Side-chain replacements in an antibody Fv against a HIT domain-containing protein

The target is a HIT domain-containing protein with this sequence: MPTPTPAYDPNNVFAKILRGEIPAERVCDSKHSFAFYDISPLAPIHVLVIPRGAYTDLHDFLSRASDEEILDFWKLVDKISAEQSLIPSGFRLVSNLGPDGGQEVPHFHVHLLGGRPLGPVLPSNR

The starting Fv, numbered sequentially along each chain, is: VH: QVQLVQSGAEVKKPGSSVKVSCKASGYTYTGLPWSWVRQAPGQGLEYLGYIWPLSGKANYNDKFKGRVTITADKSTSTAYMELSSLRSEDTAVYYCARLVEISLSQFKEVWGQGTMVTVSS VL: DVVMTQSPLSLPVTLGQPASISCRSSQSLVNSHGNTLLYWFQQRPGQSPRRLIYKVSNLDSGVPDRFSGSGSGTDFTLKISRVEAEDVGVYYCMQEFQEPYTFGQGTKLEIK

A model of the two together, with the target as the first chain:
């Protein structure tokens, strides 16, 4: 059963970046999507890819975005991975949803991480 | 408390180069831009350029005709400004400045103490 | 280059009285998002510049609320409601609309 989508908060940091209210270094953009460097990178390449539309998380994006928006988004992810020379060495995509996923910004985004060995998906000891 | 600490004063001859450093301390995040501004004695402020330290992309004031080079070292939280082919009119105090995040979505601009560069024969 | 013109260039003021500094740009500073990229700086004698106001009217952290900024398009004003001794220095407007970023020529505020 689908869970209710939370109301989109237009004052989140990524909405402010899209409006030009907060500085961010552009990596690449497209008709429906925007990509910029994370200001606190966890890897030598750490890029955030976001839709321009107001979607709270991956579920909201896949549920409400048009086919054109969805295709545009993933094609931009692929384009950036190639332009950042990540195809030969590999990379990781991460999208967090909700409290257990550790989502901190309620605007759908994907982390594109690479440029070094990234280790296991989760820490081995807890 | 973020501080920007610049290298010491320099006396240079015309035609030489100078490289000024600017080190950030008290802050571990490195992705926001570094700016360089100068001020000739008794004069106003003049913008030299800026760099995005993660990409290394820099933008320069064309007035300097390629004499300015701005670089950054992420591992040491240090930015550099090099000015080549020095002239007497390049005598100035050189400042670095950086935008830093003080809380989520809130930023503050921090300035270095300035570096006096004197160009004389 | 965008030219930033300040007036007056010298501003003697009596302690406790208001002060007003004008800045005019050679072109609109409004970007495609509707943000106006105009900034104000203070440089006290012997000190580095300090940003006071970003994007026309927003006070930077730690700036007293006796400072305010206003304006639109090409005309901007910095106001100090009640001048204090610590306000002595040179005030600059600056634009980040078009590279190279440029400053006004400065306004020297003095206590008379």
């Amino acid at each position: 059963m689908p869970t209710p989508t939370p109301a989109y908060d237009p004052n989140n940091v990524f909405a402010k970046i899209l409006r030009g209210e907060i500085p961010a270094e552009r990596v690449c953009d497209s008709k429906h999507s925007f990509a910029f460097y994370d200001i606190s990178p966890l890897a030598p390449i750490h890029v955030l890819v976001i839709p321009r539309g107001a979607y709270t998380d991956l579920h909201d994006f896949l549920s409400r975005a048009s086919d054109e928006e969805i295709l545009d988004f993933w094609k931009l992810v692929d384009k950036i991975s190639a332009e950042q020379s990540l195809i030969p060495s590999g990379f990781r995509l991460v999208s967090n949803l909700g409290p257990d996923g550790g989502q901190e910004v309620p605007h759908f985004h994907v982390h594109l991480l690479g440029g070094r060995p990234l280790g296991p998906v989760l820490p081995s000891n807890r | 408390q973020v501080q920007l600490v610049q290298s010491g004063a320099e006396v240079k001859k015309p035609g030489s180069s100078v490289k000024v450093s600017c080190k950030a301390s008290g802050y571990t995040y490195t992705g926001l831009p570094w700016s360089w501004v100068r001020q000739a004695p008794g004069q106003g402020l003049e913008y030299l350029g800026y760099i995005w330290p993660l990409s290394g992309k820099a933008n320069y004031n064309d007035k300097f005709k390629g004499r300015v080079t701005i670089t950054a070292d992420k591992s040491t939280s240090t930015a550099y400004m090099e000015l080549s082919s020095l002239r007497s009119e390049d005598t100035a105090v050189y400042y670095c400045a950086r935008l830093v995040e003080i809380s989520l979505s809130q930023f503050k601009e921090v300035w270095g103490q300035g570096t006096m560069v004197t160009v004389s024969s | 280059d965008v030219v930033m013109t300040q007036s007056p260039l010298s501003l003697p003021v009596t302690l406790g009285q208001p002060a007003s500094i004008s800045c005019r740009s050679s072109q609109s500073l409004v970007n495609s998002h509707g943000n106006t990229l105009l900034y104000w700086f203070q440089q006290r004698p012997g000190q580095s510049p300090r940003r006071l106001i970003y994007k026309v009217s927003n006070l930077d952290s730690g700036v007293p609320d006796r400072f305010s900024g206003s304006g639109s398009g090409t005309d901007f004003t910095l106001k100090i409601s009640r001048v204090e001794a610590e306000d002595v220095g040179v005030y600059y407007c600056m634009q980040e609309f078009q590279e190279p970023y440029t400053f006004g020529q400065g306004t020297k505020l003095e206590i008379k």

Every structure and every effect on binding described here comes from computation, with no experiment behind it.

Step 1 is H:Y29L/H:L99Y (H: and L: mark the binder's heavy and light chains, and target residues have no prefix). H:Y29 in CDR-H1 rests against P41, and H:L99 in CDR-H3 against P23. Set against the starting design, our baseline, the variant is predicted to bind far more weakly. The complex cannot be modelled with confidence. Losing a ring against one proline could hurt, as could crowding the other, but the two effects can't be separated.

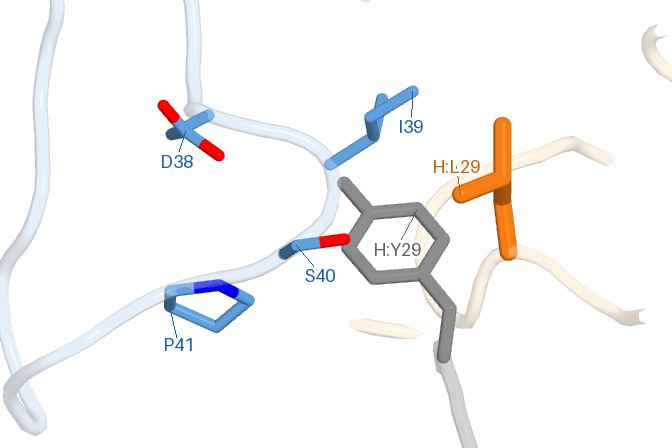
H:Y29L beside target D38, I39, S40 and P41, with the old side chain gray, the new one orange and target residues blue. Here and below, any dashes link polar atoms that lie close in one sampled model; some don't hold up in repeat predictions, and the text doesn't count them.

Step 2 is H:G31I, at a CDR-H1 glycine whose backbone hydrogen-bonds to the backbone of I39. Introducing isoleucine sharply lowers the predicted affinity, and no reliable binding arrangement emerges. A main-chain pairing needs a close approach, so a branched side chain probably either gets in the way or disfavors a loop shape that glycine allows.

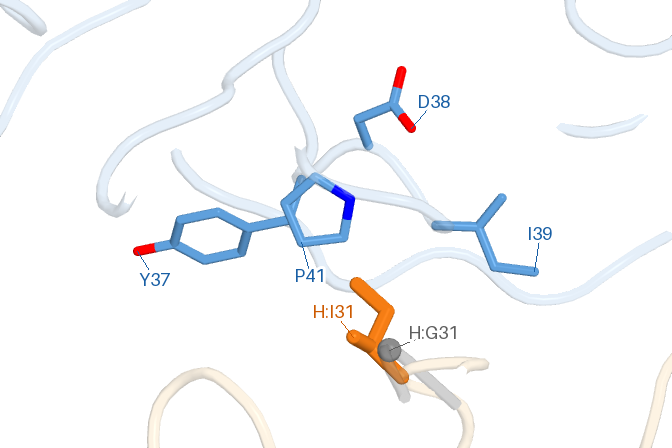
H:G31I with target Y37, D38, I39 and P41.

Step 3 is H:Y29L/L:H33G. The tyrosine lies against P41, while L:H33 in CDR-L1 leans on R19 and hydrogen-bonds to its backbone. The predicted affinity of this pair trails that of the baseline. The structure is too uncertain to read, though glycine clearly has no side chain to offer R19. H:Y29L has now appeared in two weaker variants, but neither isolates it.

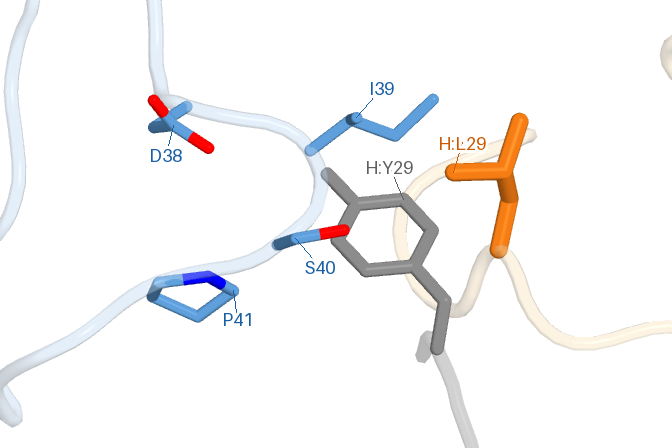
The H:Y29L half of the pair, near target D38 through P41.

Step 4 is H:S105Y in CDR-H3, where the serine only grazes V13, K16 and I22. Bearing tyrosine, the binder is expected to hold the target more strongly, and this becomes the baseline. The new ring settles against V13 in a target helix. The likely gain is that a larger side chain covers hydrophobic surface that serine can hardly reach.

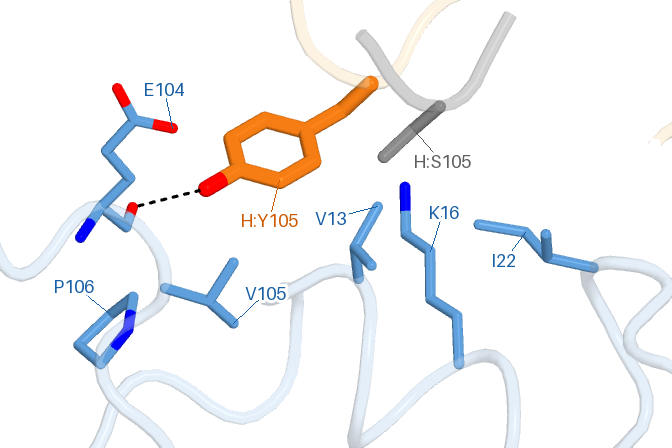
H:S105Y among target V13, K16, I22, E104, V105 and P106.

Step 5 is H:Y105N, exchanging the ring on V13 for a small polar amide. What follows is a drop in predicted binding, so tyrosine stays. Asparagine still contacts V13, but presumably buries less of it. Reaching the same residue doesn't make two side chains equivalent.

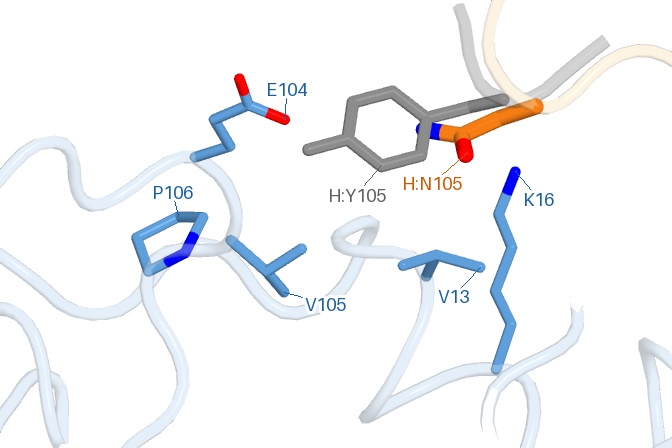
H:Y105N with target V13, K16 and E104 through P106.

Step 6 is H:T30V, at a CDR-H1 threonine that just brushes I39 and P41. The modelled complex is about as tight as before, and the replacement isn't kept. H:V30 makes a backbone-to-backbone hydrogen bond with I39, yet this brings no evident benefit. Valine and threonine are nearly the same shape, which may be why the swap matters so little.

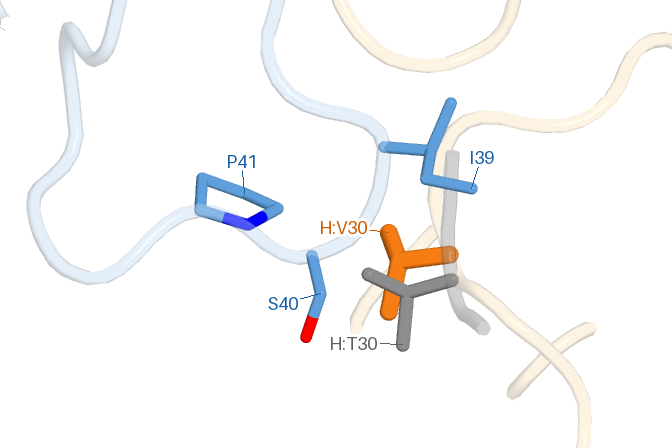
H:T30V next to target I39, S40 and P41.

Step 7 is H:Y105F, which removes only the hydroxyl from the ring lying on V13. Compared with the baseline, its computed binding is far inferior, and the binder has no dependable placement on the target. This suggests that the polar tip matters, especially since asparagine costs less here. However, the baseline shows no hydrogen bond from that hydroxyl, so the contacts don't explain the size of the loss.

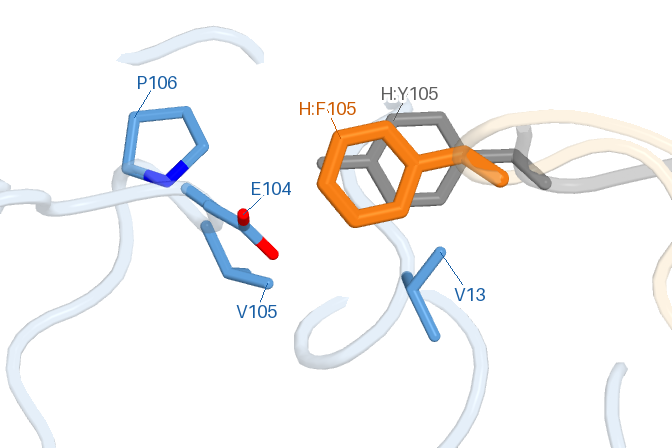
H:Y105F with target V13, E104, V105 and P106.

Step 8 is H:Y105R/H:F107L, replacing the CDR-H3 rings that touch V13 and I22 respectively. Introducing the pair greatly decreases the expected affinity and leaves no trustworthy model of the complex. A charge beside valine and a smaller side chain against isoleucine could each spoil hydrophobic packing, and either may dominate.

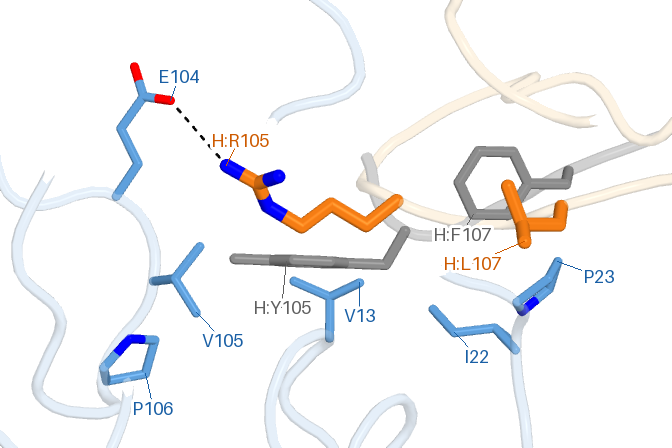
H:Y105R/H:F107L with target V13, I22, P23 and E104 through P106.

Step 9 is H:T30P/L:H33D. The threonine sits at the fringe of I39 and P41, and the histidine rests on R19. The predicted affinity roughly equals that of the baseline, which stays as it is.

The binder does shift on the target. H:P30 meets S40, while L:D33 finds no lasting partner. H:P33 now touches P23, and H:Y105 gains contact with N12 and a backbone hydrogen bond to K16, but L:K55 loses its hydrogen bonds to the G20 and E21 backbone. The gains and losses plausibly cancel.

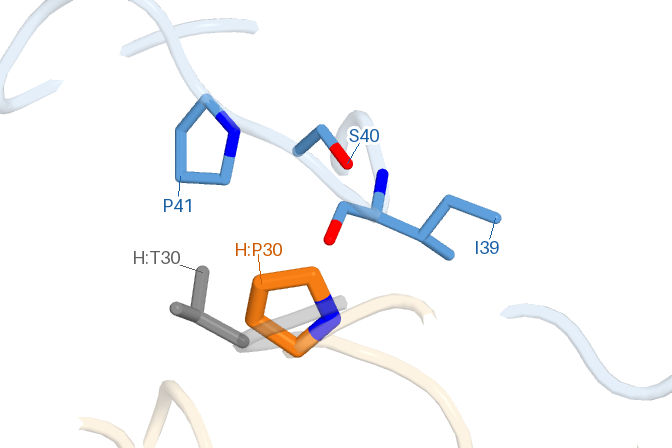
H:T30P alongside target I39, S40 and P41.

Step 10 is H:K57R in CDR-H2, where the lysine scarcely reaches E25. With arginine, the binder is predicted to bind with much the same strength, so lysine stays. H:R57 does form a salt bridge with E25. An ion pair near solvent often gains little over leaving both charges hydrated, and that may be the case here.

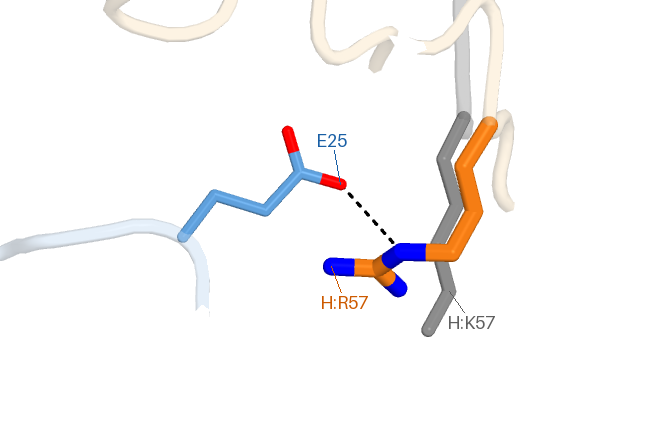
H:K57R and target E25.

Step 11 is H:Y105W/H:F107W, enlarging the rings that sit on V13 and I22. The computed result is a severe impairment of binding, with no well-defined bound structure. Two indoles may be more than this space accepts, though the loss of tyrosine at H:105 could be enough by itself.

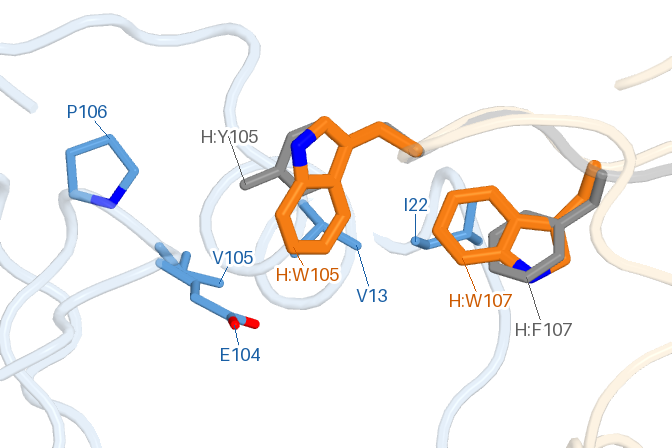
H:Y105W/H:F107W with target V13, I22 and E104 through P106.

Step 12 is L:N35V/L:L37F in CDR-L1. The asparagine hydrogen-bonds to the R19 backbone, and the leucine has no consistent contact with the target. The resulting complex is predicted to be far tighter, and both replacements join H:S105Y in the baseline.

L:V35 lies against R19 and E21, and L:F37 covers G20. L:N31 takes over hydrogen bonding to the R19 backbone, while L:K55 loses its bond to G20. Glycine leaves the main chain open to a flat ring, and valine can nestle against the nonpolar stems of charged residues, so a closer fit around this turn is a reasonable explanation. The credit belongs to the pair.

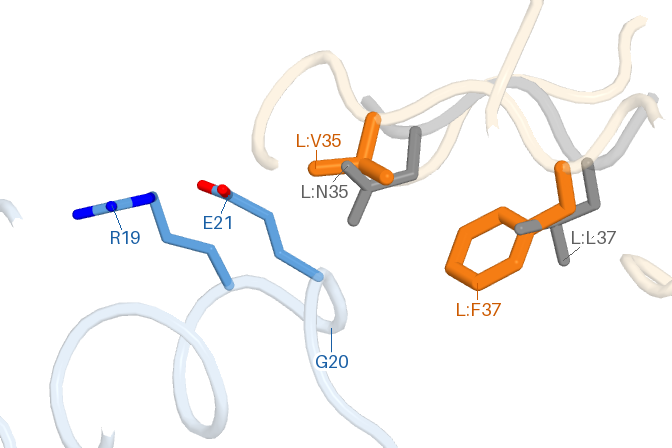
L:N35V/L:L37F at target R19, G20 and E21.

Step 13 is H:S55N, at a CDR-H2 serine that hydrogen-bonds to E25. Set against the new baseline, the variant is far weaker in predicted binding.

H:N55 contacts E25, makes a backbone hydrogen bond to it, and also bonds to the R26 backbone. Neighboring H:L54 gains its own backbone bond to E25 and touches E25 and Y37. But H:L54 leaves P41, and the H:G31 pairing with I39 disappears. The longer side chain seems to draw the binder into new contacts at the expense of more valuable ones.

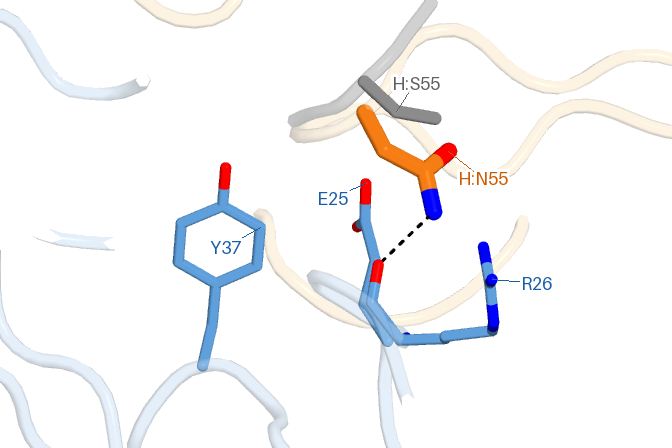
H:S55N with target E25, R26 and Y37, the old binder laid onto the new pose.

Step 14 is H:W52Y/H:L54I in CDR-H2. The tryptophan spans P23, A24 and E25, and the leucine sits on P41. The affinity expected from this pair falls short of the baseline's. H:Y52 retains only E25, while H:I54 keeps P41 and adds Y37. Lost coverage of P23 and A24 is the likelier cause, although neither replacement is tested alone.

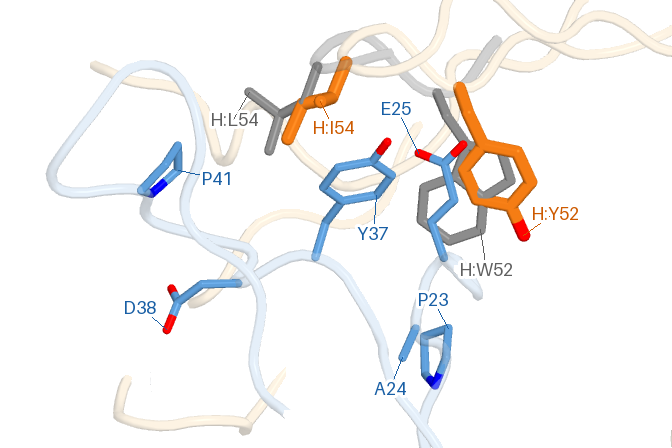
H:W52Y/H:L54I with target P23, A24, E25, Y37, D38 and P41.

Step 15 is L:H33R. In the current baseline, this histidine lies against R19 and hydrogen-bonds to the L18 backbone. Carrying arginine, the binder is predicted to bind less strongly. L:R33 still touches R19, but the bond to L18 is gone. That loss, perhaps with repulsion between the two arginines, would account for the decline.

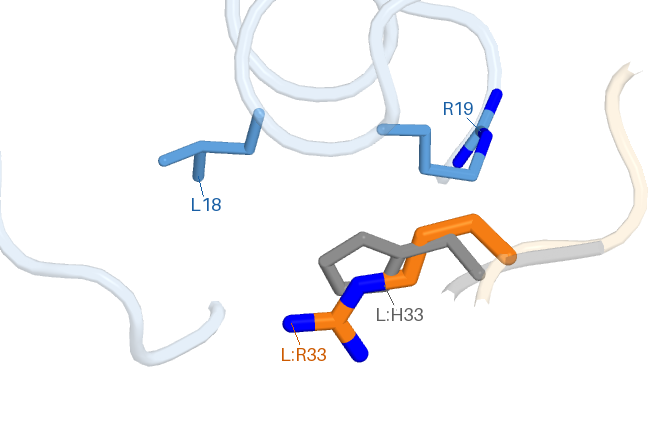
L:H33R beside target L18 and R19.

Step 16 is H:L54R/H:Y105S. The leucine contacts P41, and the tyrosine by now nestles among V13, F14, I17, I22 and I39. The predicted consequence is weaker binding. H:R54 reaches Y37 and P41, but H:S105 only skims V13 and I22. I39 also loses its backbone bond with H:G31 and its contact with H:F107. Vacating the hydrophobic patch is a plausible cause, consistent with step 4, while the arginine's share is unknown.

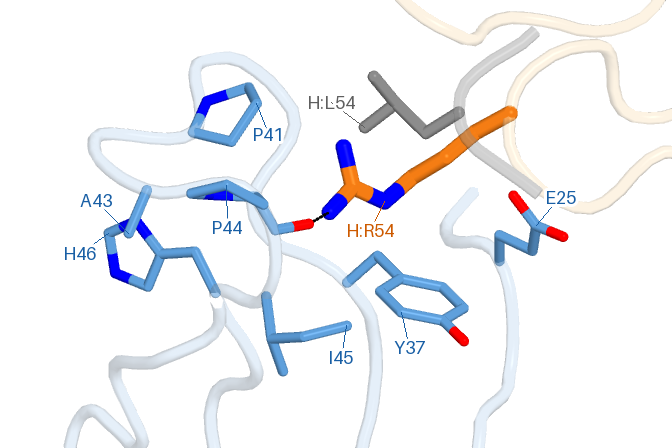
H:L54R with target E25, Y37, P41 and A43 through H46.

Step 17 is H:S55D/H:Y105Q, changing the serine bonded to E25 and the tyrosine in that same hydrophobic patch. The complex is expected to be far looser than the baseline's, and its geometry can't be assigned reliably. Aspartate would put a negative charge near E25, and glutamine would offer an amide to nonpolar side chains, so both could contribute.

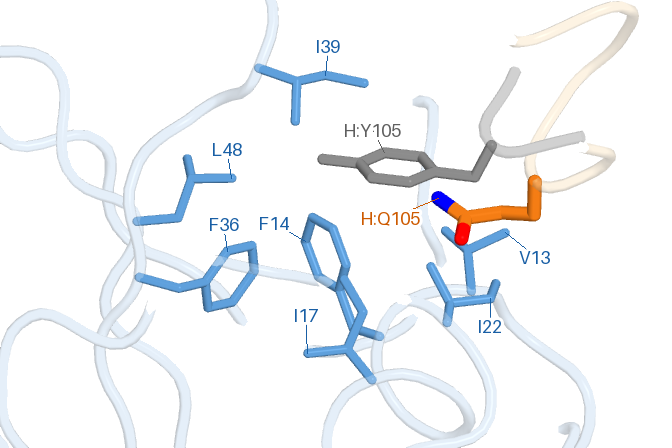
H:Y105Q laid onto the baseline's pose, with target V13, F14, I17, I22, F36, I39 and L48.

The best design overall is the one from step 12, carrying H:S105Y/L:N35V/L:L37F. It is predicted to bind far better than the start, with moderate confidence in the modelled interface.

Its sequence is: VH: QVQLVQSGAEVKKPGSSVKVSCKASGYTYTGLPWSWVRQAPGQGLEYLGYIWPLSGKANYNDKFKGRVTITADKSTSTAYMELSSLRSEDTAVYYCARLVEISLYQFKEVWGQGTMVTVSS VL: DVVMTQSPLSLPVTLGQPASISCRSSQSLVNSHGVTFLYWFQQRPGQSPRRLIYKVSNLDSGVPDRFSGSGSGTDFTLKISRVEAEDVGVYYCMQEFQEPYTFGQGTKLEIK

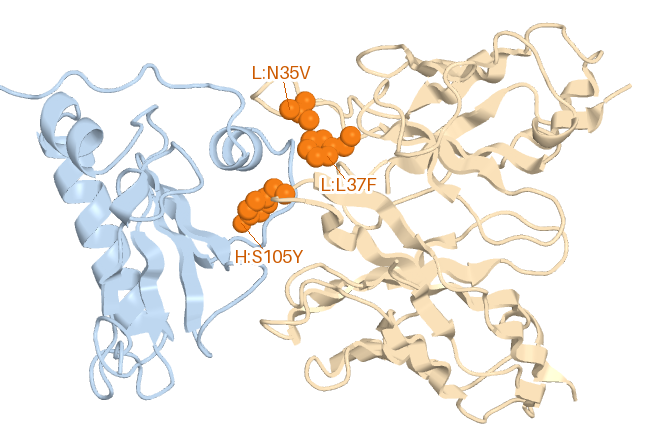
The whole final complex, with the target pale blue, the binder pale orange and the side chains that differ from the start as orange spheres.

The predictions favor a binder that covers this target's hydrophobic surface while hydrogen-bonding to its exposed backbone. In CDR-H3, that means tyrosine specifically at H:105, against V13, F14, I17, I22 and I39, accompanied by H:F107 on I22 and I39 and H:L99 on P23. Elsewhere in the heavy chain they favor glycine at H:31 for the pairing with I39 and a small hydroxyl at H:55 for E25. A broad ring at H:52 across P23 to E25 and leucine at H:54 on P41 also look useful, though the evidence for these, as for H:99 and H:107, comes only from paired replacements.

In the light chain, the predictions favor valine at L:35 together with phenylalanine at L:37 over R19 to E21, with L:N31, L:H33 and L:K55 bonding to the nearby target backbone. They argue against bulk at H:31, a longer or acidic side chain at H:55, arginine at L:33, and even a close relative of tyrosine at H:105. An added hydrogen bond or salt bridge is no guarantee of better predicted binding, particularly if the contacts with I39 and P41 are given up to make it.